Target, protein FAM136A from Trebouxiophyceae: MTSEQRAEGVKQAMKEFVDEVDRNYLRPLQKEAFLGSAQCCDTAATQEDLQSCCDRCQAPTTAAQNFVNQVLQDFSARLQRCTIRCQDQAQEILPPQPSQQQIAQAQSSLSSCFADCAEEYERQVPKLRQQTLQQLRQSRQSAGY

Starting antibody Fv: VH: DVQLKQSGPGLVQPSQSLSITCTVSGFDLADYDIHWVRQSPGKGLEWLGVIDWLGFTDYNAAFISRLTISKDNSKSQVFFKMNSLQANDTGIYYCGRLSFGVPKSYWGQGTSVTVSS VL: DIQMTQTTSSLSASLGDRVTISCRASQDIGIRVNWYQQKPDGTVKLLIYYAVFLASGVPSRFSGSGSGTDYSLTISNLEQEDIATYFCQQYYSLPYTFGGGTKLEIK

In silico complex, binder last:
Amino acid sequence: MTSEQRAEGVKQAMKEFVDEVDRNYLRPLQKEAFLGSAQCCDTAATQEDLQSCCDRCQAPTTAAQNFVNQVLQDFSARLQRCTIRCQDQAQEILPPQPSQQQIAQAQSSLSSCFADCAEEYERQVPKLRQQTLQQLRQSRQSAGY
Amino acid sequence: DVQLKQSGPGLVQPSQSLSITCTVSGFDLADYDIHWVRQSPGKGLEWLGVIDWLGFTDYNAAFISRLTISKDNSKSQVFFKMNSLQANDTGIYYCGRLSFGVPKSYWGQGTSVTVSS
Amino acid sequence: DIQMTQTTSSLSASLGDRVTISCRASQDIGIRVNWYQQKPDGTVKLLIYYAVFLASGVPSRFSGSGSGTDYSLTISNLEQEDIATYFCQQYYSLPYTFGGGTKLEIK
């Protein structure tokens, strides 16, 4: 398997995770925020009261979105650090004018190392998913409205 | 197979906005980062910014106040908008799948932009 | 920002020649260097990545070398299709930066 084929596995797993979080948690929260904001339009006395009411209705959704974004950014950063370590290892074995054998060895080592990063991080996605969904459920229950 | 096709050339008046659409084919936009680079007579090639596969953006600090990159994965399109153009913004603007440290890199055909003085 | 300097802006050579294009970085960039070919029609193609690795589909007459701050692209057995401008580019840190280019003409 090429490193590109293994990289597709982690990307597909993360895409499925993002789609699940959107469908099952973020969209329902956003719907509740919109419905609450519509009610604010009926009940608010002033424009300032309207904005404050809408902000309160949106706050749980904004907090959930920010948390999910932090999870995604942290995952991406960790995967990137893994691939940077692979590059540093390849640099250490390459002289300024490498032979064809040295180039081939470094290229193979780099490709294998990238594939290992992708495989490792793909395996982490199920636990990441479980922890993220658990936190989202707990936040929704504790937030009330 | 992999292609990035850009919207056509533009003539822009000073202080107006530039909009370019980069339409990709041969790969899923949700799996790759898309970079923007321009080529100008005064400053040569300049990296402008990127939208990553997850939709997060990074911008060259020189452009961050007036550049917005966004995308629609379902349409396989990346959108580039730059405000407040001046004469020194004249040049050729490229989108690209520029995967660093890998054996392949794909560039769009470029969009020629002229800002009249 | 890391500056990438290609001191030779234009180069003339004969078919079959061997040419070397130099690129210097303002700091050590850990061989995180790409070389690009831009054809006269504006088409841009990756030639070398990671300073020394040949990109997919690129003829073996292209090679890269260097370390630290000094990097080179070598083209052996020049062919007519090699008429282009050649750019180095660092991807060590943001913002990514390019050399000024070296225009190669066959004469």
């Amino acid at each position: 398997m090429t490193s590109e084929q293994r990289a597709e596995g982690v990307k597909q797993a993360m895409k499925e995770f993002v789609d699940e979080v959107d469908r099952n948690y973020l969209r329902p929260l956003q719907k509740e925020a919109f419905l609450g904001s519509a009610q604010c339009c009926d009940t608010a006395a002033t424009q300032e009261d309207l904005q404050s009411c809408c902000d309160r209705c949106q706050a749980p959704t904004t907090a959930a979105q920010n948390f999910v974004n932090q999870v995604l950014q942290d995952f991406s950063a960790r995967l990137q650090r893994c691939t940077i370590r692979c590059q540093d290892q390849a640099q250490e074995i390459l002289p300024p004018q490498p032979s064809q054998q040295q180039i081939a060895q470094a290229q193979s080592s780099l490709s294998s190392c990238f594939a290992d990063c992708a495989e490792e991080y793909e395996r982490q996605v199920p636990k990441l998913r479980q922890q993220t969904l658990q936190q989202l459920r707990q936040s929704r229950q504790s937030a009330g409205y | 197979d992999v292609q990035l096709k850009q919207s056509g050339p533009g003539l822009v008046q000073p202080s107006q906005s530039l909009s370019i659409t980069c339409t990709v084919s041969g790969f899923d936009l949700a799996d790759y980062d898309i970079h923007w680079v321009r080529q100008s007579p005064g400053k040569g090639l300049e990296w402008l910014g990127v939208i990553d596969w997850l939709g997060f953006t990074d911008y060259n600090a020189a452009f961050i106040s007036r550049l917005t990159i966004s995308k629609d994965n379902s349409k396989s399109q990346v959108f580039f908008k730059m405000n407040s153009l001046q004469a020194n913004d004249t040049g050729i603007y490229y989108c690209g799948r520029l995967s660093f440290g890998v054996p392949k890199s794909y560039w769009g055909q470029g969009t020629s932009v002229t800002v009249s003085s | 920002d890391i500056q990438m300097t290609q001191t030779t802006s234009s180069l003339s050579a004969s078919l079959g020649d061997r040419v070397t294009i130099s690129c210097r970085a303002s700091q050590d960039i850990g061989i995180r260097v790409n070389w690009y070919q831009q054809k006269p029609d504006g088409t841009v193609k990756l030639l070398i990545y990671y300073a020394v690795f040949l990109a997919s589909g690129v003829p073996s007459r292209f090679s890269g070398s260097g370390s630290g701050t000094d990097y080179s692209l070598t083209i052996s057995n020049l062919e007519q299709e090699d008429i282009a401008t050649y750019f180095c580019q660092q991807y060590y840190s943001l913002p990514y930066t390019f050399g000024g280019g070296t225009k190669l003409e066959i004469k």

The site is mostly helical. VH meets target Lys11, Met14 and Lys15 and a patch from Asn69 to Gln73. VL covers target Gln87 to Gln91, the loop from Leu94 to Pro98, and Ile103 to Gln107. Numbering is sequential along each chain, and binder residues are marked VH or VL. All structures and binding outcomes are computational estimates, and none has been measured. Each mutant is compared with the template, the best design up to that point.

Carrying VL Phe53 to Tyr, the binder is predicted to be greatly impaired in binding. The original CDR-L2 ring lies against target Leu94, Ile103, Ala106 and Gln107, whereas the mutant cannot be placed reliably. This largely nonpolar patch may have no room or partner for the added hydroxyl.

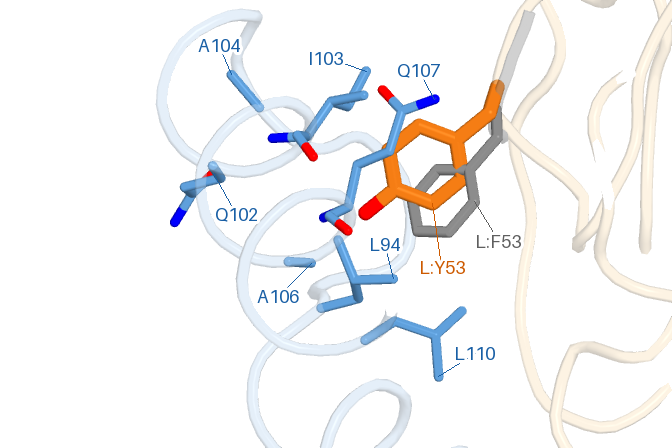
VL Phe53 to Tyr, overlaid on the template pose near target Leu94, Ile103 and Gln107, with the old side chain gray, the new one orange and target residues blue. Dashes in these pictures mark polar contacts in a single prediction; a bond that most other predictions lack is treated as absent in the text.

VH Phe56 to Leu with VL Leu54 to Gly yields a binder expected to grip the target more firmly. In CDR-H2, VH Leu56 keeps the ring's contacts with target Leu72 and Gln73 but loses Asn69, while nearby VH Leu54 gains Met14. VL position 54 only grazes Gln107 before and after. The contacts do not clearly explain the gain or assign it to either swap. This mutant becomes the template.

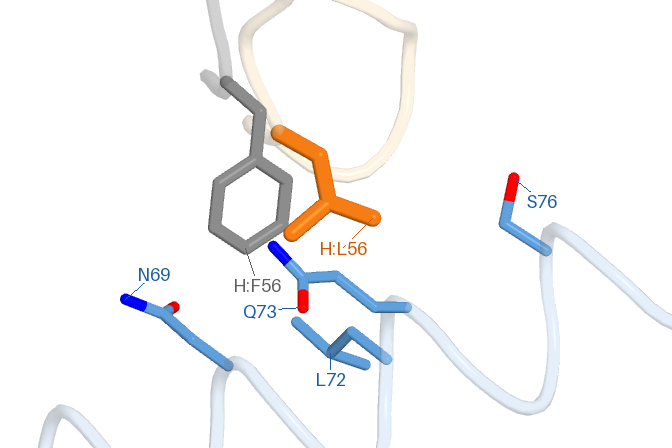
VH Phe56 to Leu, with target Asn69, Leu72, Gln73 and Ser76.

With VH Phe100 to Lys and VL Phe53 to Leu, predicted binding is sharply down. Neither residue at VH position 100, in CDR-H3, touches the target consistently. VL Leu53 holds none of the ring's contacts, and the binder adopts a different pose. A hydrophobic side chain alone may not suffice there, although the VH swap could also be responsible.

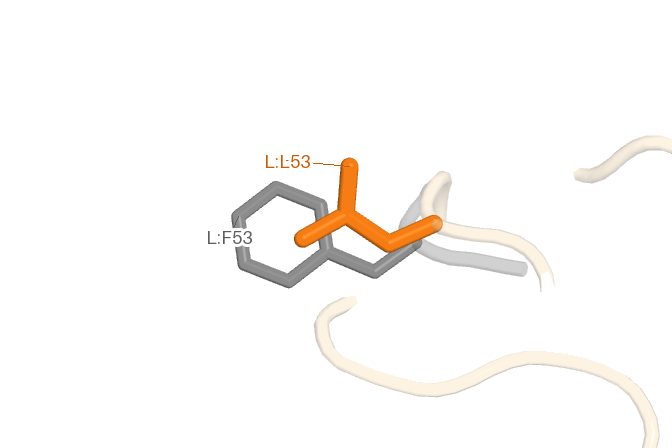
VL Phe53 to Leu, with the template overlaid on the new pose and no target residue close enough to draw.

VL Gly30 to Leu appears strongly unfavorable to modelled binding. This CDR-L1 glycine only brushes target Gln91, and the mutant has no dependable pose. A branched side chain may crowd the helix, or the loop may need glycine's backbone freedom.

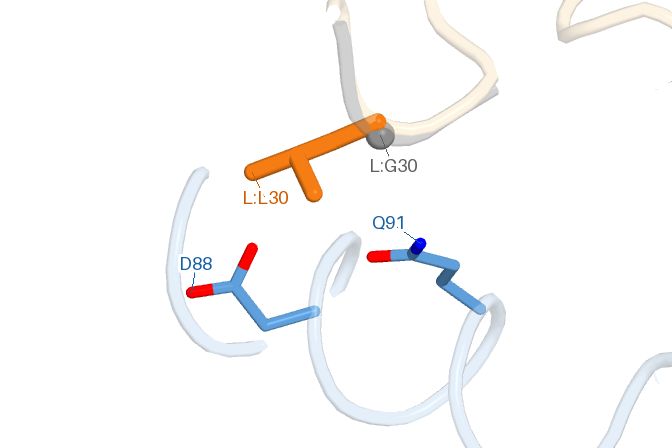
VL Gly30 to Leu, with target Asp88 and Gln91.

VL Phe53 to Tyr, placed in the current template, seems to hurt predicted binding severely. The ring's contacts with target Leu94, Ile103, Ala106 and Gln107 again give way to an uncertain placement. The hydroxyl thus seems poorly tolerated in both backgrounds.

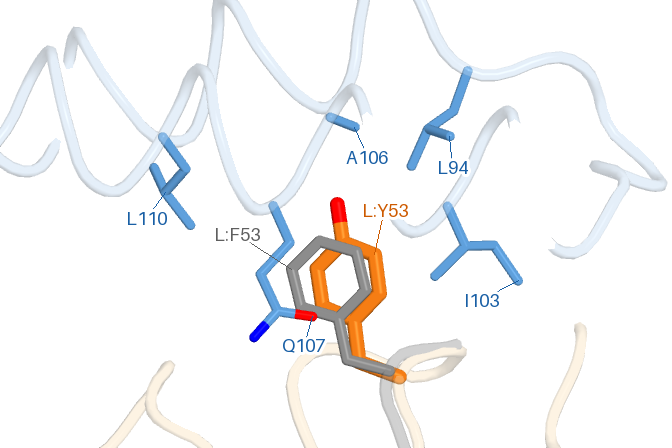
VL Phe53 to Tyr, with target Leu94, Ile103, Ala106, Gln107 and Leu110.

Carrying VL Tyr50 to Leu, the binder is improved in computed binding. The CDR-L2 tyrosine hydrogen-bonds to the backbone of target Gln87 and rests on Gln87, Ala90 and Leu94. Leucine keeps only the packing on Gln87, but VL Arg32 gains a hydrogen bond to the backbone of Ile84. The smaller side chain may let that arginine settle closer to the helix. The swap is carried forward.

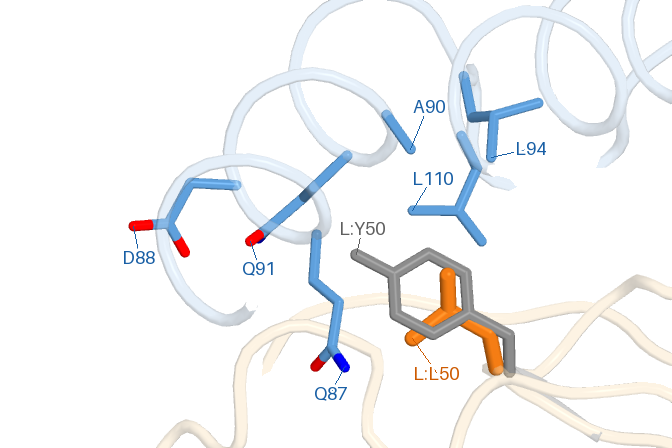
VL Tyr50 to Leu, with target Gln87, Ala90, Gln91 and Leu94.

VL Phe53 to Arg yields a binder predicted to hold the target far less firmly. No credible pose replaces the ring's fit against target Leu94, Ile103, Ala106 and Gln107. A flexible, charged side chain probably suits this patch poorly, since none of those residues offers an opposite charge.

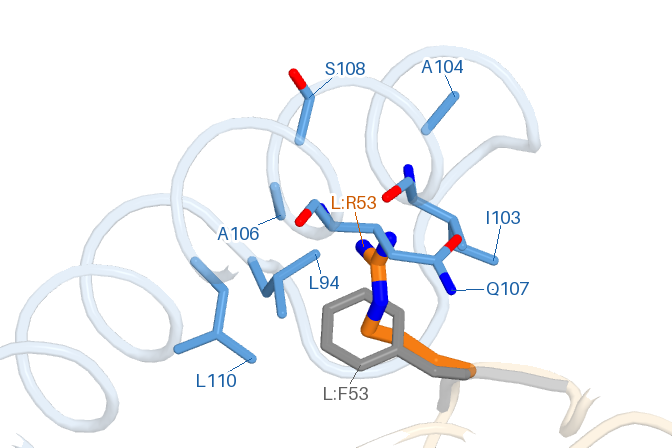
VL Phe53 to Arg, overlaid on the template pose near target Leu94, Ile103, Ala106 and Gln107.

With VL Phe53 to Gly, modelled binding falls steeply. The swap removes the side chain that bridges the target's Leu94 loop and Ile103 helix, and the mutant's position is unresolved. Since glycine adds neither bulk nor charge, the ring's own packing seems to be needed.

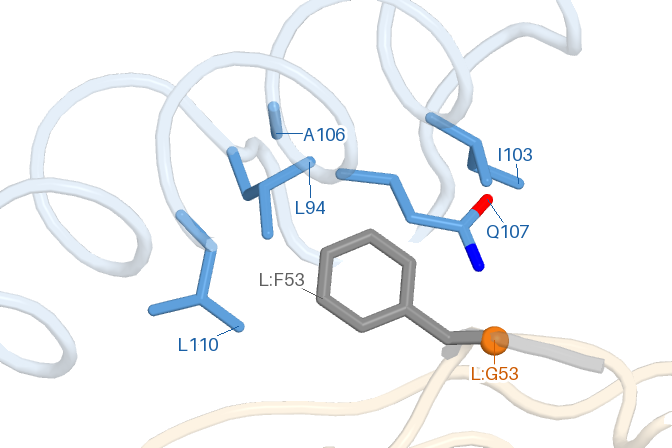
VL Phe53 to Gly, overlaid on the template pose near target Leu94, Ile103, Ala106 and Gln107.

Together, VH Asp31 to Trp and VL Tyr49 to Gln appear highly unfavorable to predicted binding. In CDR-H1, tryptophan keeps the backbone hydrogen bond and packing with target Lys11 and adds Glu8 and Gln12, but gives up the aspartate's salt bridge to Lys15. In the framework, the shorter VL Gln49 loses the tyrosine's hydrogen bond to Gln107. VH Asp28 also parts from Lys15, VH Leu54 from Met14, and VL Ser67 from Pro96. Either swap could drive the decline.

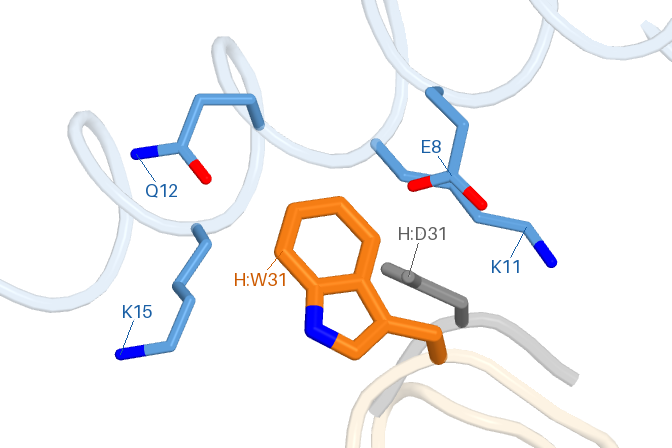
VH Asp31 to Trp, with target Glu8, Lys11, Gln12 and Lys15.

VL Arg32 to Phe with VL Phe53 to Gln seems to damage computed binding badly. In CDR-L1, phenylalanine lies against target Gln87 and Leu110 but cannot replace the arginine's salt bridge to Asp88 or its hydrogen bonds to Ile84 and Gln87. VL Gln53 merely skims the helix around Ile103. The pose shifts, bringing VL Ile31 onto Leu94 and Ile103 but breaking the backbone hydrogen bond from VL Gly66 to Pro96. Both swaps mismatch their surroundings, and their costs cannot be separated.

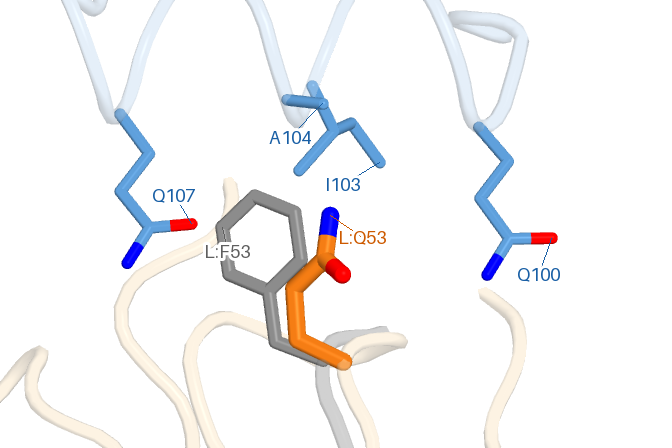
VL Phe53 to Gln, with the template overlaid on the new pose near target Gln100, Ile103, Ala104 and Gln107.

Carrying VH Asp31 to Leu, the binder is expected to bind better. Leucine gives up the salt bridge to target Lys15, keeps the backbone hydrogen bond and packing with Lys11, and adds packing on Glu8. VH Tyr32 now rests on Glu8 and hydrogen-bonds to it, and VH Leu54 reaches Leu72, though VL Arg32 loses its hydrogen bond to Gln87. Removing a negative charge near Glu8 plausibly helps. Tryptophan removes that charge too, but its bulk or its partner swap may have masked any benefit. This mutant becomes the template.

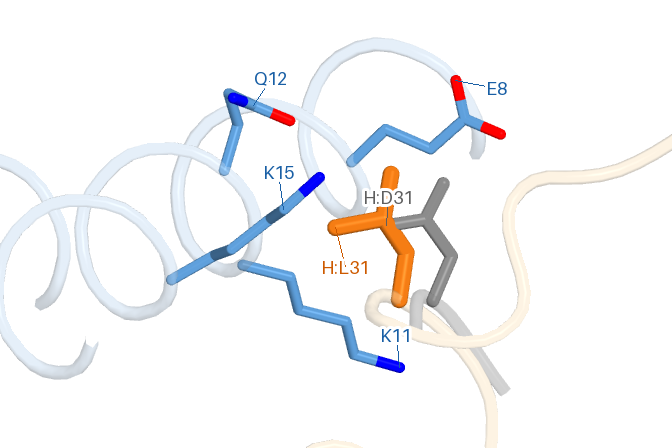
VH Asp31 to Leu, with target Glu8, Lys11, Gln12 and Lys15.

VH Leu56 to Phe yields a binder with a firmer predicted grip. In this template the leucine touches only target Gln73, while the restored ring spans Asn69, Leu72 and Gln73, probably because its broad face covers more of the helix. The earlier paired gain may therefore owe more to VL Gly54, although the background has since changed. The swap is retained.

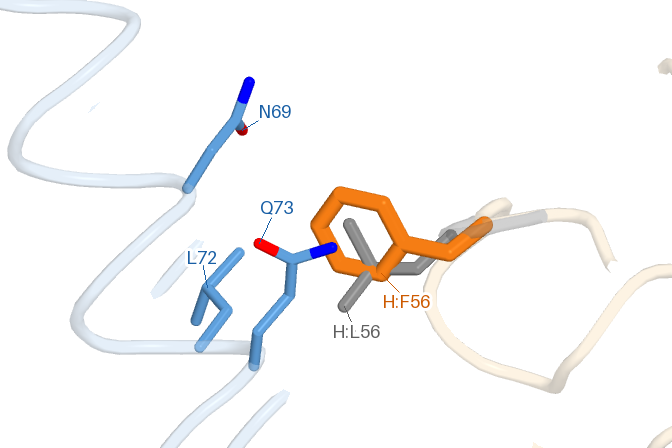
VH Leu56 to Phe, with target Asn69, Leu72 and Gln73.

With VH Trp53 to Glu and VH Phe56 to Tyr, computed binding is far lower. The CDR-H2 tryptophan lies on target Lys11 and Met14, and glutamate holds neither, despite the lysine's opposite charge. VH Tyr56 hydrogen-bonds to Asn69 and packs there, but leaves Leu72 and Gln73. The VH Asp28 salt bridge to Lys15 also goes, as does packing by VH Leu31 on Glu8 and VL Arg32 on Gln87. Lost nonpolar contact is a likely cause, but neither swap is isolated.

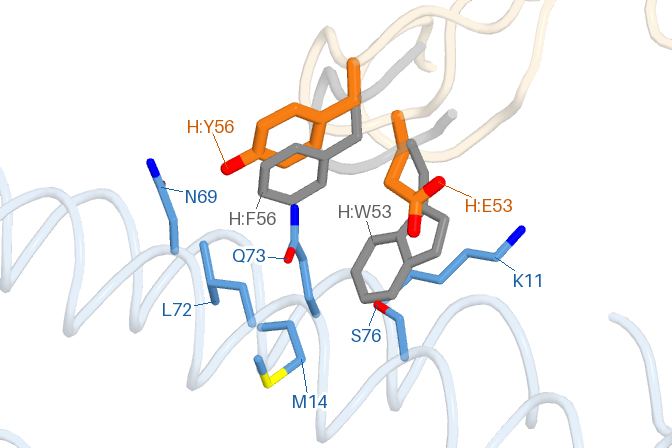
VH Trp53 to Glu and VH Phe56 to Tyr, with target Lys11, Met14, Asn69, Leu72 and Gln73.

VL Tyr49 to Arg appears very unfavorable to modelled binding. The tyrosine's hydrogen bond to target Gln107 is replaced by glancing contact with Gln107 and Leu110. The pose shifts, separating VH Val102 from Phe114, VH Lys104 from Glu4, and VL Arg32 from Gln87. As glutamine here also loses the bond, a rigid ring may be needed to position the polar group.

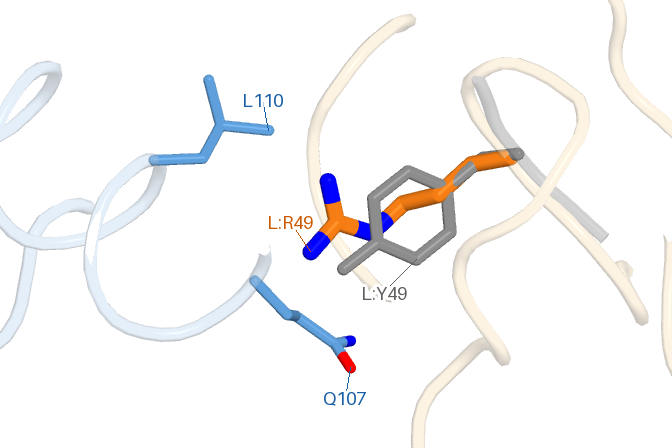
VL Tyr49 to Arg, with target Gln107 and Leu110.

The best design overall is the mutant that restores VH Phe56. It differs from the start by VH Asp31 to Leu, VL Tyr50 to Leu and VL Leu54 to Gly. Its interface is modelled with confidence, and its predicted binding is far better than that of the starting Fv.

Final sequence: VH: DVQLKQSGPGLVQPSQSLSITCTVSGFDLALYDIHWVRQSPGKGLEWLGVIDWLGFTDYNAAFISRLTISKDNSKSQVFFKMNSLQANDTGIYYCGRLSFGVPKSYWGQGTSVTVSS VL: DIQMTQTTSSLSASLGDRVTISCRASQDIGIRVNWYQQKPDGTVKLLIYLAVFGASGVPSRFSGSGSGTDYSLTISNLEQEDIATYFCQQYYSLPYTFGGGTKLEIK

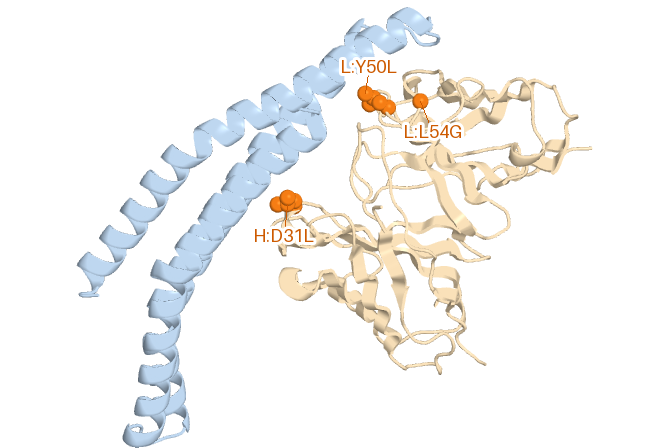
The whole final complex, with the target pale blue, the binder pale orange and side chains that differ from the start as orange spheres.

Against this target, the predictions most clearly favor phenylalanine at VL 53, on the patch of target Leu94, Ile103, Ala106, Gln107 and Leu110. They also favor VL Tyr49 bonding to Gln107, VH Phe56 across Asn69, Leu72 and Gln73, and medium-sized nonpolar leucines at VH 31 and VL 50. VH Trp53 on Lys11 and Met14, VL Arg32 at Asp88, and VL Gly54 look worth keeping, though each is changed only in a pair. Salt bridges from VH Asp28 to Lys15, and from VH Arg97 and VH Lys104 to Glu4, add modelled support. The predictions argue against bulk at VL 30, arginine at VL 49, and every tested replacement of VL Phe53, even one as similar as tyrosine.